# Reading the interface of a minibinder for an Emcibacter protein

The surface this binder covers has two parts: a helical face of small and nonpolar side chains with a few charged residues among them, and an adjoining loop containing glycine, valine and leucine. It belongs to the target, a gene transfer agent family protein from Emcibacter. The binder is a helical minibinder of 88 residues. Every structure and effect described here is a prediction, and none comes from a binding measurement.

Target sequence: MRGREVRLTLDGRERLCVPSFRAIIEIEERLGGLVGLASRAADGDIGLREVSVILWATMDERPVFEDLGQMVLSAGLVNVMAAVRDLLAICLTGGGEPVLPGKS

Starting binder sequence: SVEDLPPITRGEFRQFKRELRAFMQALVAELKKLAREGKRGTEKFNQTARILIAAIDISAAIKTATPRQIQAYRLDAEELARMFEALQ

A model of the two together, with the target as the first chain:
């Protein structure tokens, strides 16, 4: 949790997501500014499109976008959402320790 | 430990959900204010953002938590509130 990377299992494989400047630009182009996106996350307005864009933009090895969308559907939004929130935190802040030990 | 906590009552849980939602709204408002002031990247902005993400995590977690676990999450939310007040 100290680094600027998030790992998750999709389609039976461990995937590595590393937010970069380019990834942040691509997220903002598709989903709007990061503070607005955080507002939507607080309202529970983060669904398949937002999850898929955030994961795809940050993945070190990008599948075709539609294939990623199917992997997310197969994994279940609930099961990937913690990773997505971690990525959003990193994009907003550049990384760092979670504010509550053992809770992020 | 969670085992030492009383289970949250239904009335307490309804109130906690209302308070948590209001808290997240206040954090979003603060982030928007700081962004308008050109203060992205400052420690205050970053800590406010981390607190917001932690609060969102709690909001998600309590949907499937037991009454004792929710009591523990309520204590965590109170700590987040103290951290936010310390930033002000």
């Amino acid at each position: 949790m100290r680094g600027r990377e998030v790992r998750l299992t999709l389609d039976g494989r461990e995937r590595l997501c590393v937010p970069s400047f380019r990834a942040i630009i691509e997220i903002e182009e598709r989903l709007g500014g990061l503070v607005g996106l955080a507002s939507r996350a607080a309202d529970g307005d983060i669904g398949l499109r937002e999850v898929s864009v955030i994961l795809w933009a940050t993945m070190d090895e990008r599948p075709v976008f539609e294939d990623l969308g199917q992997m997310v559907l197969s994994a279940g939004l609930v099961n990937v959402m913690a990773a997505v929130r971690d990525l959003l935190a990193i994009c907003l802040t550049g990384g760092g320790e979670p504010v509550l030990p053992g809770k992020s | 430990s969670v085992e030492d906590l009383p289970p949250i009552t239904r009335g307490e849980f309804r109130q906690f959900k209302r308070e948590l939602r209001a808290f997240m709204q206040a954090l979003v408002a603060e982030l928007k204010k700081l962004a308008r002031e050109g203060k992205r990247g400052t420690e205050k902005f970053n800590q406010t953002a981390r607190i917001l993400i932690a609060a969102i995590d709690i909001s998600a977690a309590i949907k499937t938590a037991t009454p004792r676990q929710i009591q523990a999450y309520r204590l965590d939310a109170e700590e987040l509130a103290r951290m936010f007040e310390a930033l002000q």

In the starting model, binder helix 1 lies against target S39 and A42. Helix 2 runs across the helical face, meeting residues that include target V35, R85 and L92, while helix 3 rests on V99 and L100 in the target loop. Each candidate makes one mutation in the current lead, the best design so far, and is compared with it. The starting design is the first lead.

## 1. F45→E

Binder F45, in helix 2, sits against target V35 and L92. What happens when it becomes glutamate?

Result: F45→E is predicted to impair binding severely, and the lead is unchanged. The candidate cannot be placed reliably on the target, so its contacts are unknown. A likely explanation is that the mutation removes a large nonpolar ring and puts a charge beside two hydrocarbon side chains, which cannot compensate it for lost water.

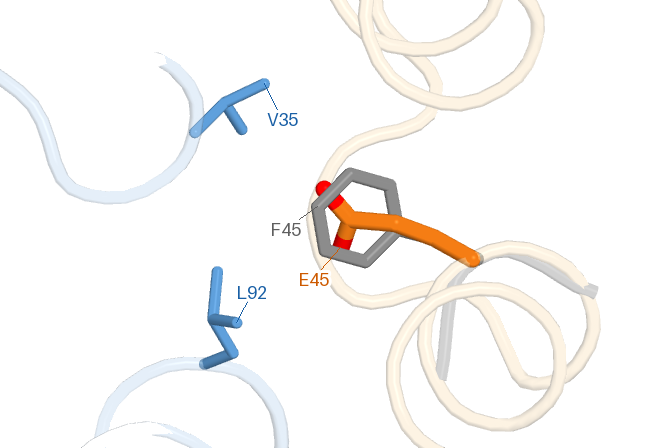
F45→E laid onto the earlier design's pose, with the old side chain in gray, the new one in orange and target V35 and L92 in blue. Here and below, any dashes link polar atoms that lie close in one sampled model; only those that persist from model to model count as bonds in the text.

## 2. R10→E

Binder R10 lies in helix 1. How does reversing its charge with glutamate affect the complex?

Result: With R10→E, predicted affinity is about the same, and the mutation is not kept. Neither side chain makes lasting contact with the target, which probably explains why the sign of the charge matters so little here.

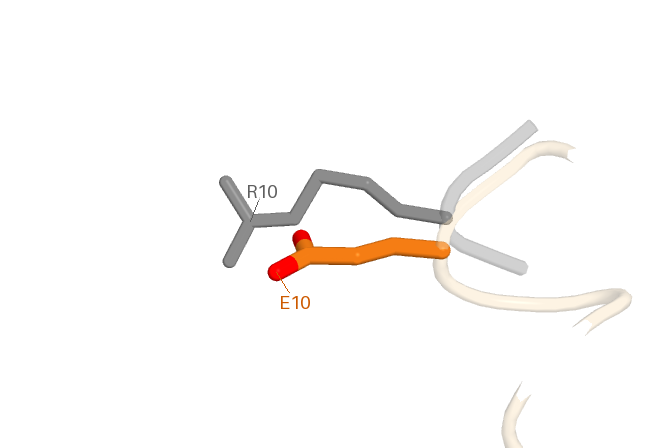
R10→E, with no target residue near enough to be drawn.

## 3. M83→Y

Binder M83, in helix 3, touches V99 of the target loop. How does tyrosine fare in its place?

Result: The M83→Y candidate is predicted to bind worse, so methionine stays. Tyrosine still meets target V99, and binder D76 gains a contact with target K103, so the contacts alone do not explain the decline. Possibly a broad, rigid ring suits this spot less well than a flexible chain.

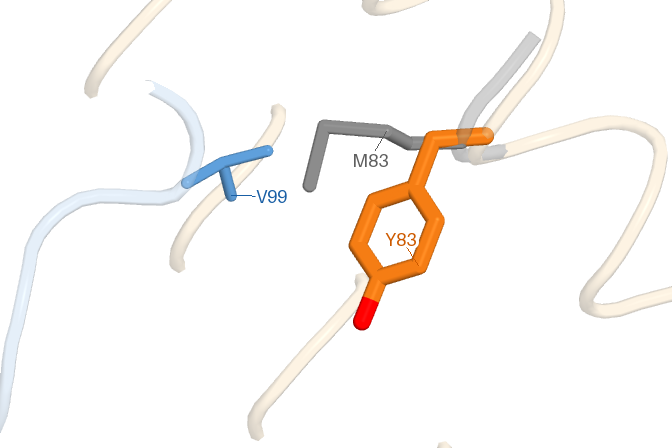
M83→Y beside target V99.

## 4. A54→L

Binder A54, in helix 2, only grazes target V99. What does the larger leucine do here?

Result: A54→L is predicted to destabilize the complex greatly and is set aside. Leucine gets no more purchase on V99 than alanine does. Meanwhile, binder R50 loses its hydrogen bond to the backbone of target G95, and binder I53 and I56 both lose contact with target R85. The added bulk appears to disturb how helix 2 is seated.

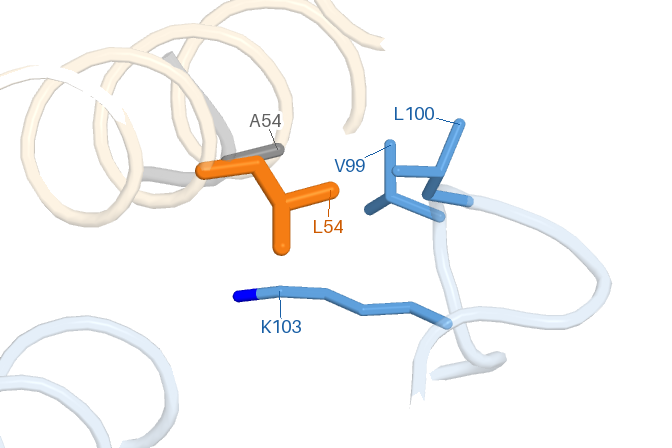
A54→L with target V99, L100 and K103.

## 5. M83→V

Valine is shorter than methionine and branches near the backbone. What follows when it replaces binder M83?

Result: M83→V is predicted to leave binding essentially unchanged, and the current lead keeps methionine. Valine preserves the contact with target V99, which binder I51 now also reaches, while binder D57 no longer lies snugly against target R85. Taken with the tyrosine result, this suggests that position 83 accepts a modest nonpolar side chain more readily than a bulky ring.

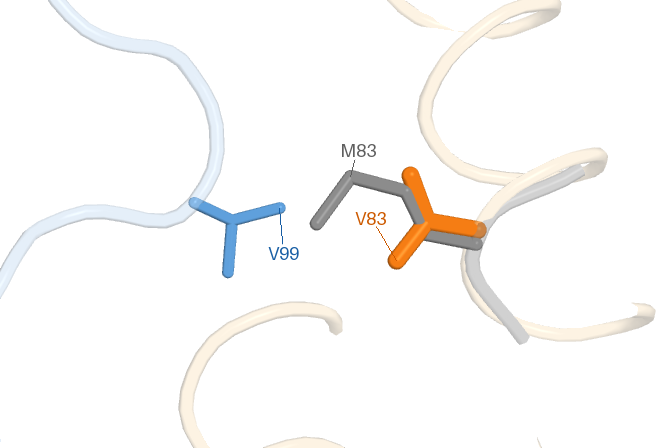
M83→V beside target V99.

## 6. V28→S

Binder V28, in helix 1, rests against target S39. What is the effect of facing that serine with another serine?

Result: Predicted affinity is much lower with V28→S, so valine remains. The new serine still touches target S39, and binder L52 settles against target A38, so no lost contact accounts for the drop. One possibility is that valine's methyl groups fill space that a small, polar side chain cannot. A polar target residue does not necessarily call for a polar partner.

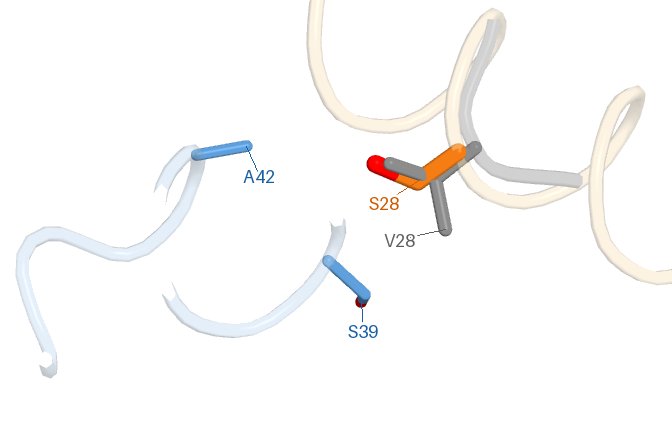
V28→S with target S39 and A42.

## 7. A54→M

Methionine is long, unbranched and flexible. How does it behave in place of binder A54, near the target loop?

Result: A54→M is expected to hurt a great deal, and alanine is retained. Methionine has no consistent contact with the target. Binder R50 loses both its hydrogen bond to target G95 and its contact with V99, and binder D76 parts from target L100.

New contacts form elsewhere without making up the difference: binder L31 meets target V35, binder I53 meets target L92, and binder R40 forms a salt bridge with target E28. Since leucine and methionine both cost the G95 hydrogen bond, position 54 probably has to be small for the loop to lie close.

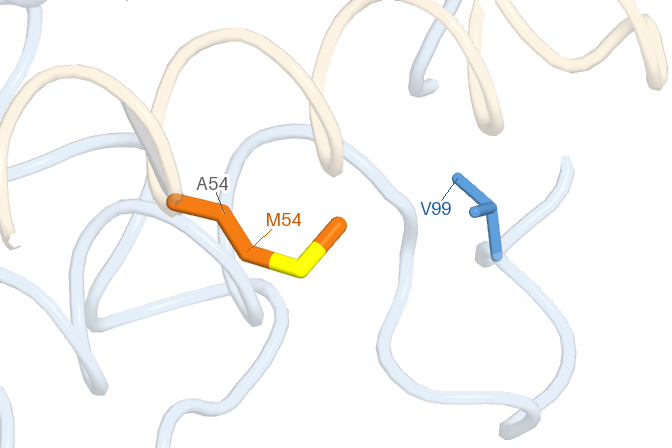
A54→M with target V99.

## 8. A60→W

Binder A60, in helix 2, lightly brushes target R85. What comes of putting tryptophan there?

Result: The A60→W candidate is predicted to bind far worse and does not replace the lead. The ring lies against target M81 and R85, and binder D57 is no longer near the like charge of target D86. Both changes look attractive, yet binder L80 loses contact with target V99. The large ring may make its local contacts at the expense of the overall fit.

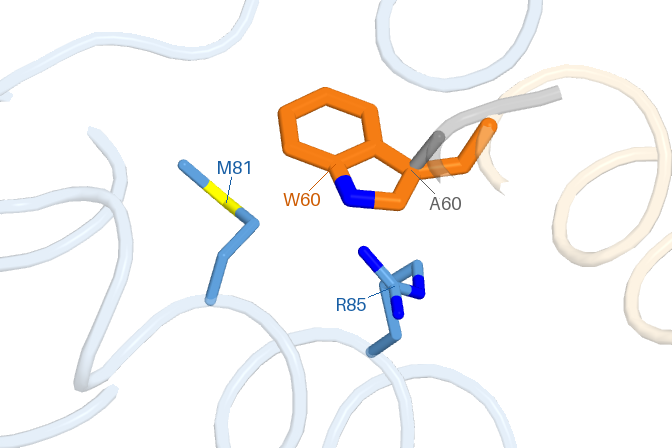
A60→W with target M81 and R85.

## 9. A35→K

Binder A35, in helix 1, has no regular partner on the target. What does a mutation to lysine do?

Result: A35→K is predicted to improve binding, and this candidate becomes the current lead. Binder K35 just reaches target V35 (the shared number is a coincidence). So light a touch hardly explains the gain, and no salt bridge appears. Lysine's hydrocarbon stem may cover a little of the valine while its charged tip stays in water.

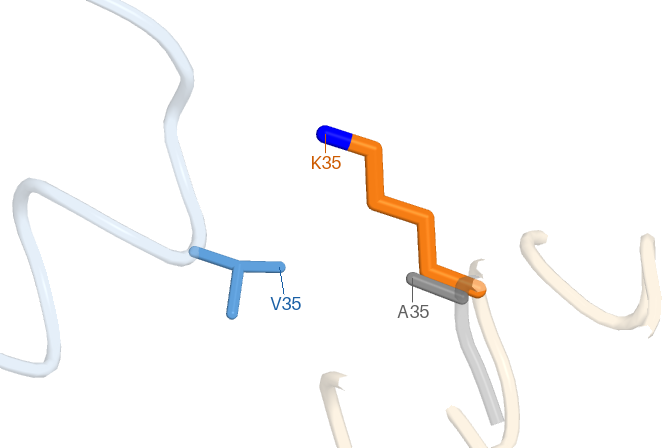
Binder A35→K beside target V35.

## 10. I53→L

In the lead that now carries K35, binder I53 of helix 2 nestles against target R85, L88 and A89. How does its isomer leucine compare?

Result: I53→L is expected neither to help nor to hurt appreciably, so the lead retains isoleucine. Leucine meets the same target residues. With size and nonpolar character preserved, the position of the branch seems to matter little.

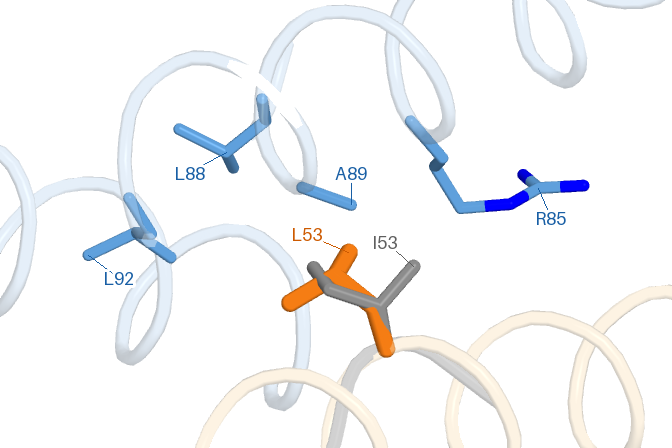
I53→L with target R85, L88, A89 and L92.

## 11. L52→A

Binder L52, in helix 2, makes only glancing contact with target A38 and A42. What happens when it is shortened to alanine?

Result: L52→A is predicted to impair binding sharply and is dropped. Modelling gives no dependable bound arrangement, so new contacts cannot be read. Leucine's faint contacts with the target do not account for so large an effect. It may instead brace the binder's helices or the neighbouring side chains that form the interface.

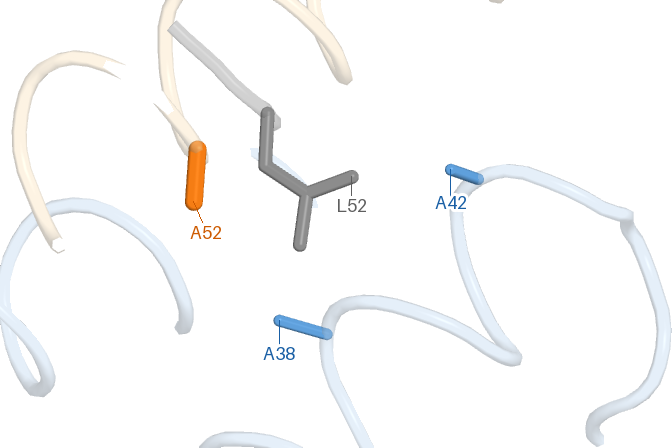
L52→A with target A38 and A42.

## 12. L52→G

Glycine has no side chain and frees the backbone. How does the complex respond when it replaces binder L52?

Result: Predicted affinity is far lower with L52→G, and leucine stays. As with alanine, the binder's placement on the target is uncertain. Both mutations remove nonpolar bulk near target A38 and A42, consistent with a supporting role for leucine. Glycine may also weaken the helix, though alanine, which favors helices, fares badly too.

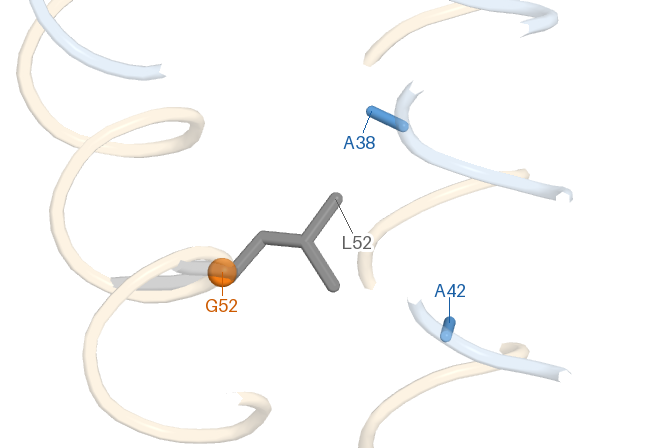
L52→G laid onto the earlier design's pose, with target A38 and A42.

## 13. I53→F

What is the effect of exchanging binder I53, next to target R85, L88 and A89, for the aromatic phenylalanine?

Result: I53→F is predicted to stabilize the complex, and it joins K35 in the new lead. The ring keeps isoleucine's partners and extends to target A38 and L92. Binder K35 also sits more closely against target V35, while binder A49 gives up its contact with L92. Because leucine makes little difference here, the benefit plausibly comes from the ring's greater reach across the helical face.

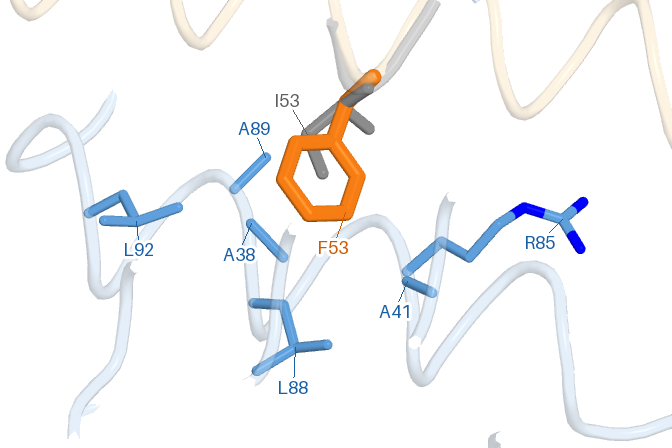
I53→F with target A38, A41, R85, L88, A89 and L92.

## 14. A60→Q

With K35 and F53 in place, binder A60 still only skims target R85. How does the polar, flexible glutamine fare there?

Result: A60→Q is expected to hurt and is not carried forward. Glutamine lies against R85, but binder F53 loses target L92, which binder A49 touches again. Tryptophan and glutamine both add local contact while a contact elsewhere disappears, suggesting that extra bulk at position 60 shifts the binder.

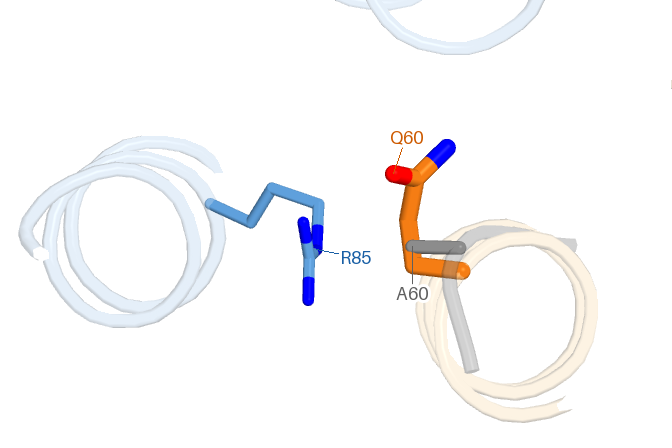
A60→Q beside target R85.

## 15. A26→E

Binder A26 is in helix 1. What does introducing a negatively charged glutamate there do?

Result: The A26→E candidate is predicted to bind about as well as the current lead, which stays as it is. Neither residue engages the target in a sustained way. Like position 10, this site appears to lie outside the interface, where water can accommodate a charge.

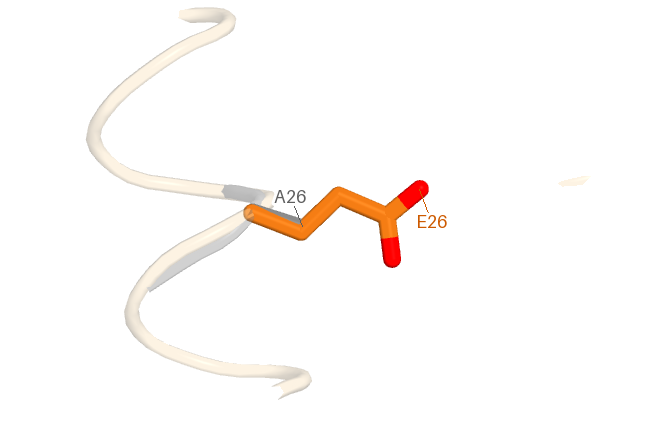
A26→E, with no target residue close enough to appear.

## 16. E79→R

Binder E79, in helix 3, leans on L100 of the target loop. What happens when arginine reverses its charge?

Result: E79→R leaves predicted affinity roughly level, so glutamate is kept. Arginine touches target P101 in place of L100. Both partners are nonpolar, so the mutation probably trades one comparable contact for another, with charge playing little part.

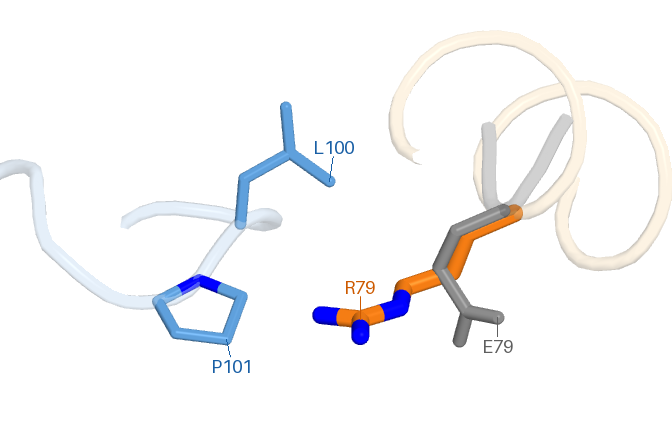
E79→R with target L100 and P101.

## The best design and what this target wants

The best design overall is candidate 13, which carries A35→K and I53→F. It is predicted to bind far better than the starting design, and its interface is modelled with confidence.

Final binder sequence: SVEDLPPITRGEFRQFKRELRAFMQALVAELKKLKREGKRGTEKFNQTARILFAAIDISAAIKTATPRQIQAYRLDAEELARMFEALQ

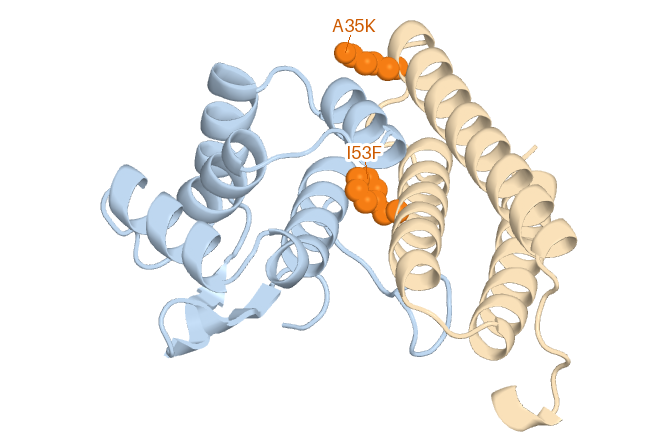
The whole final complex, with the target in pale blue, the binder in pale orange and the mutated side chains K35 and F53 as orange spheres.

The predictions favor a binder whose helix 2 lays nonpolar side chains across the target's helical face. Binder F45 covers target V35 and L92, and binder I56 meets target A41, A42 and R85. At position 53, phenylalanine is preferred to isoleucine or leucine, reaching from target A38 to L92. Binder L52 is worth keeping despite its slight direct contact. On helix 1, the predictions favor valine over serine at position 28 and lysine over alanine at position 35.

Polar contacts accompany this nonpolar patch. Binder R50 hydrogen bonds to the backbone of target G95, and binder D57 and D76 form salt bridges with target R85 and K103 respectively, although no candidate tests these binder residues directly. Against the loop, helix 3 accepts methionine or valine at position 83 and glutamate or arginine at position 79. Away from the interface, positions 10 and 26 tolerate glutamate.

The predictions argue against glutamate at binder position 45, serine at 28, a shortened side chain at 52 and tyrosine at 83. They also favor leaving alanine at positions 54 and 60, where every larger side chain tried lowers predicted affinity.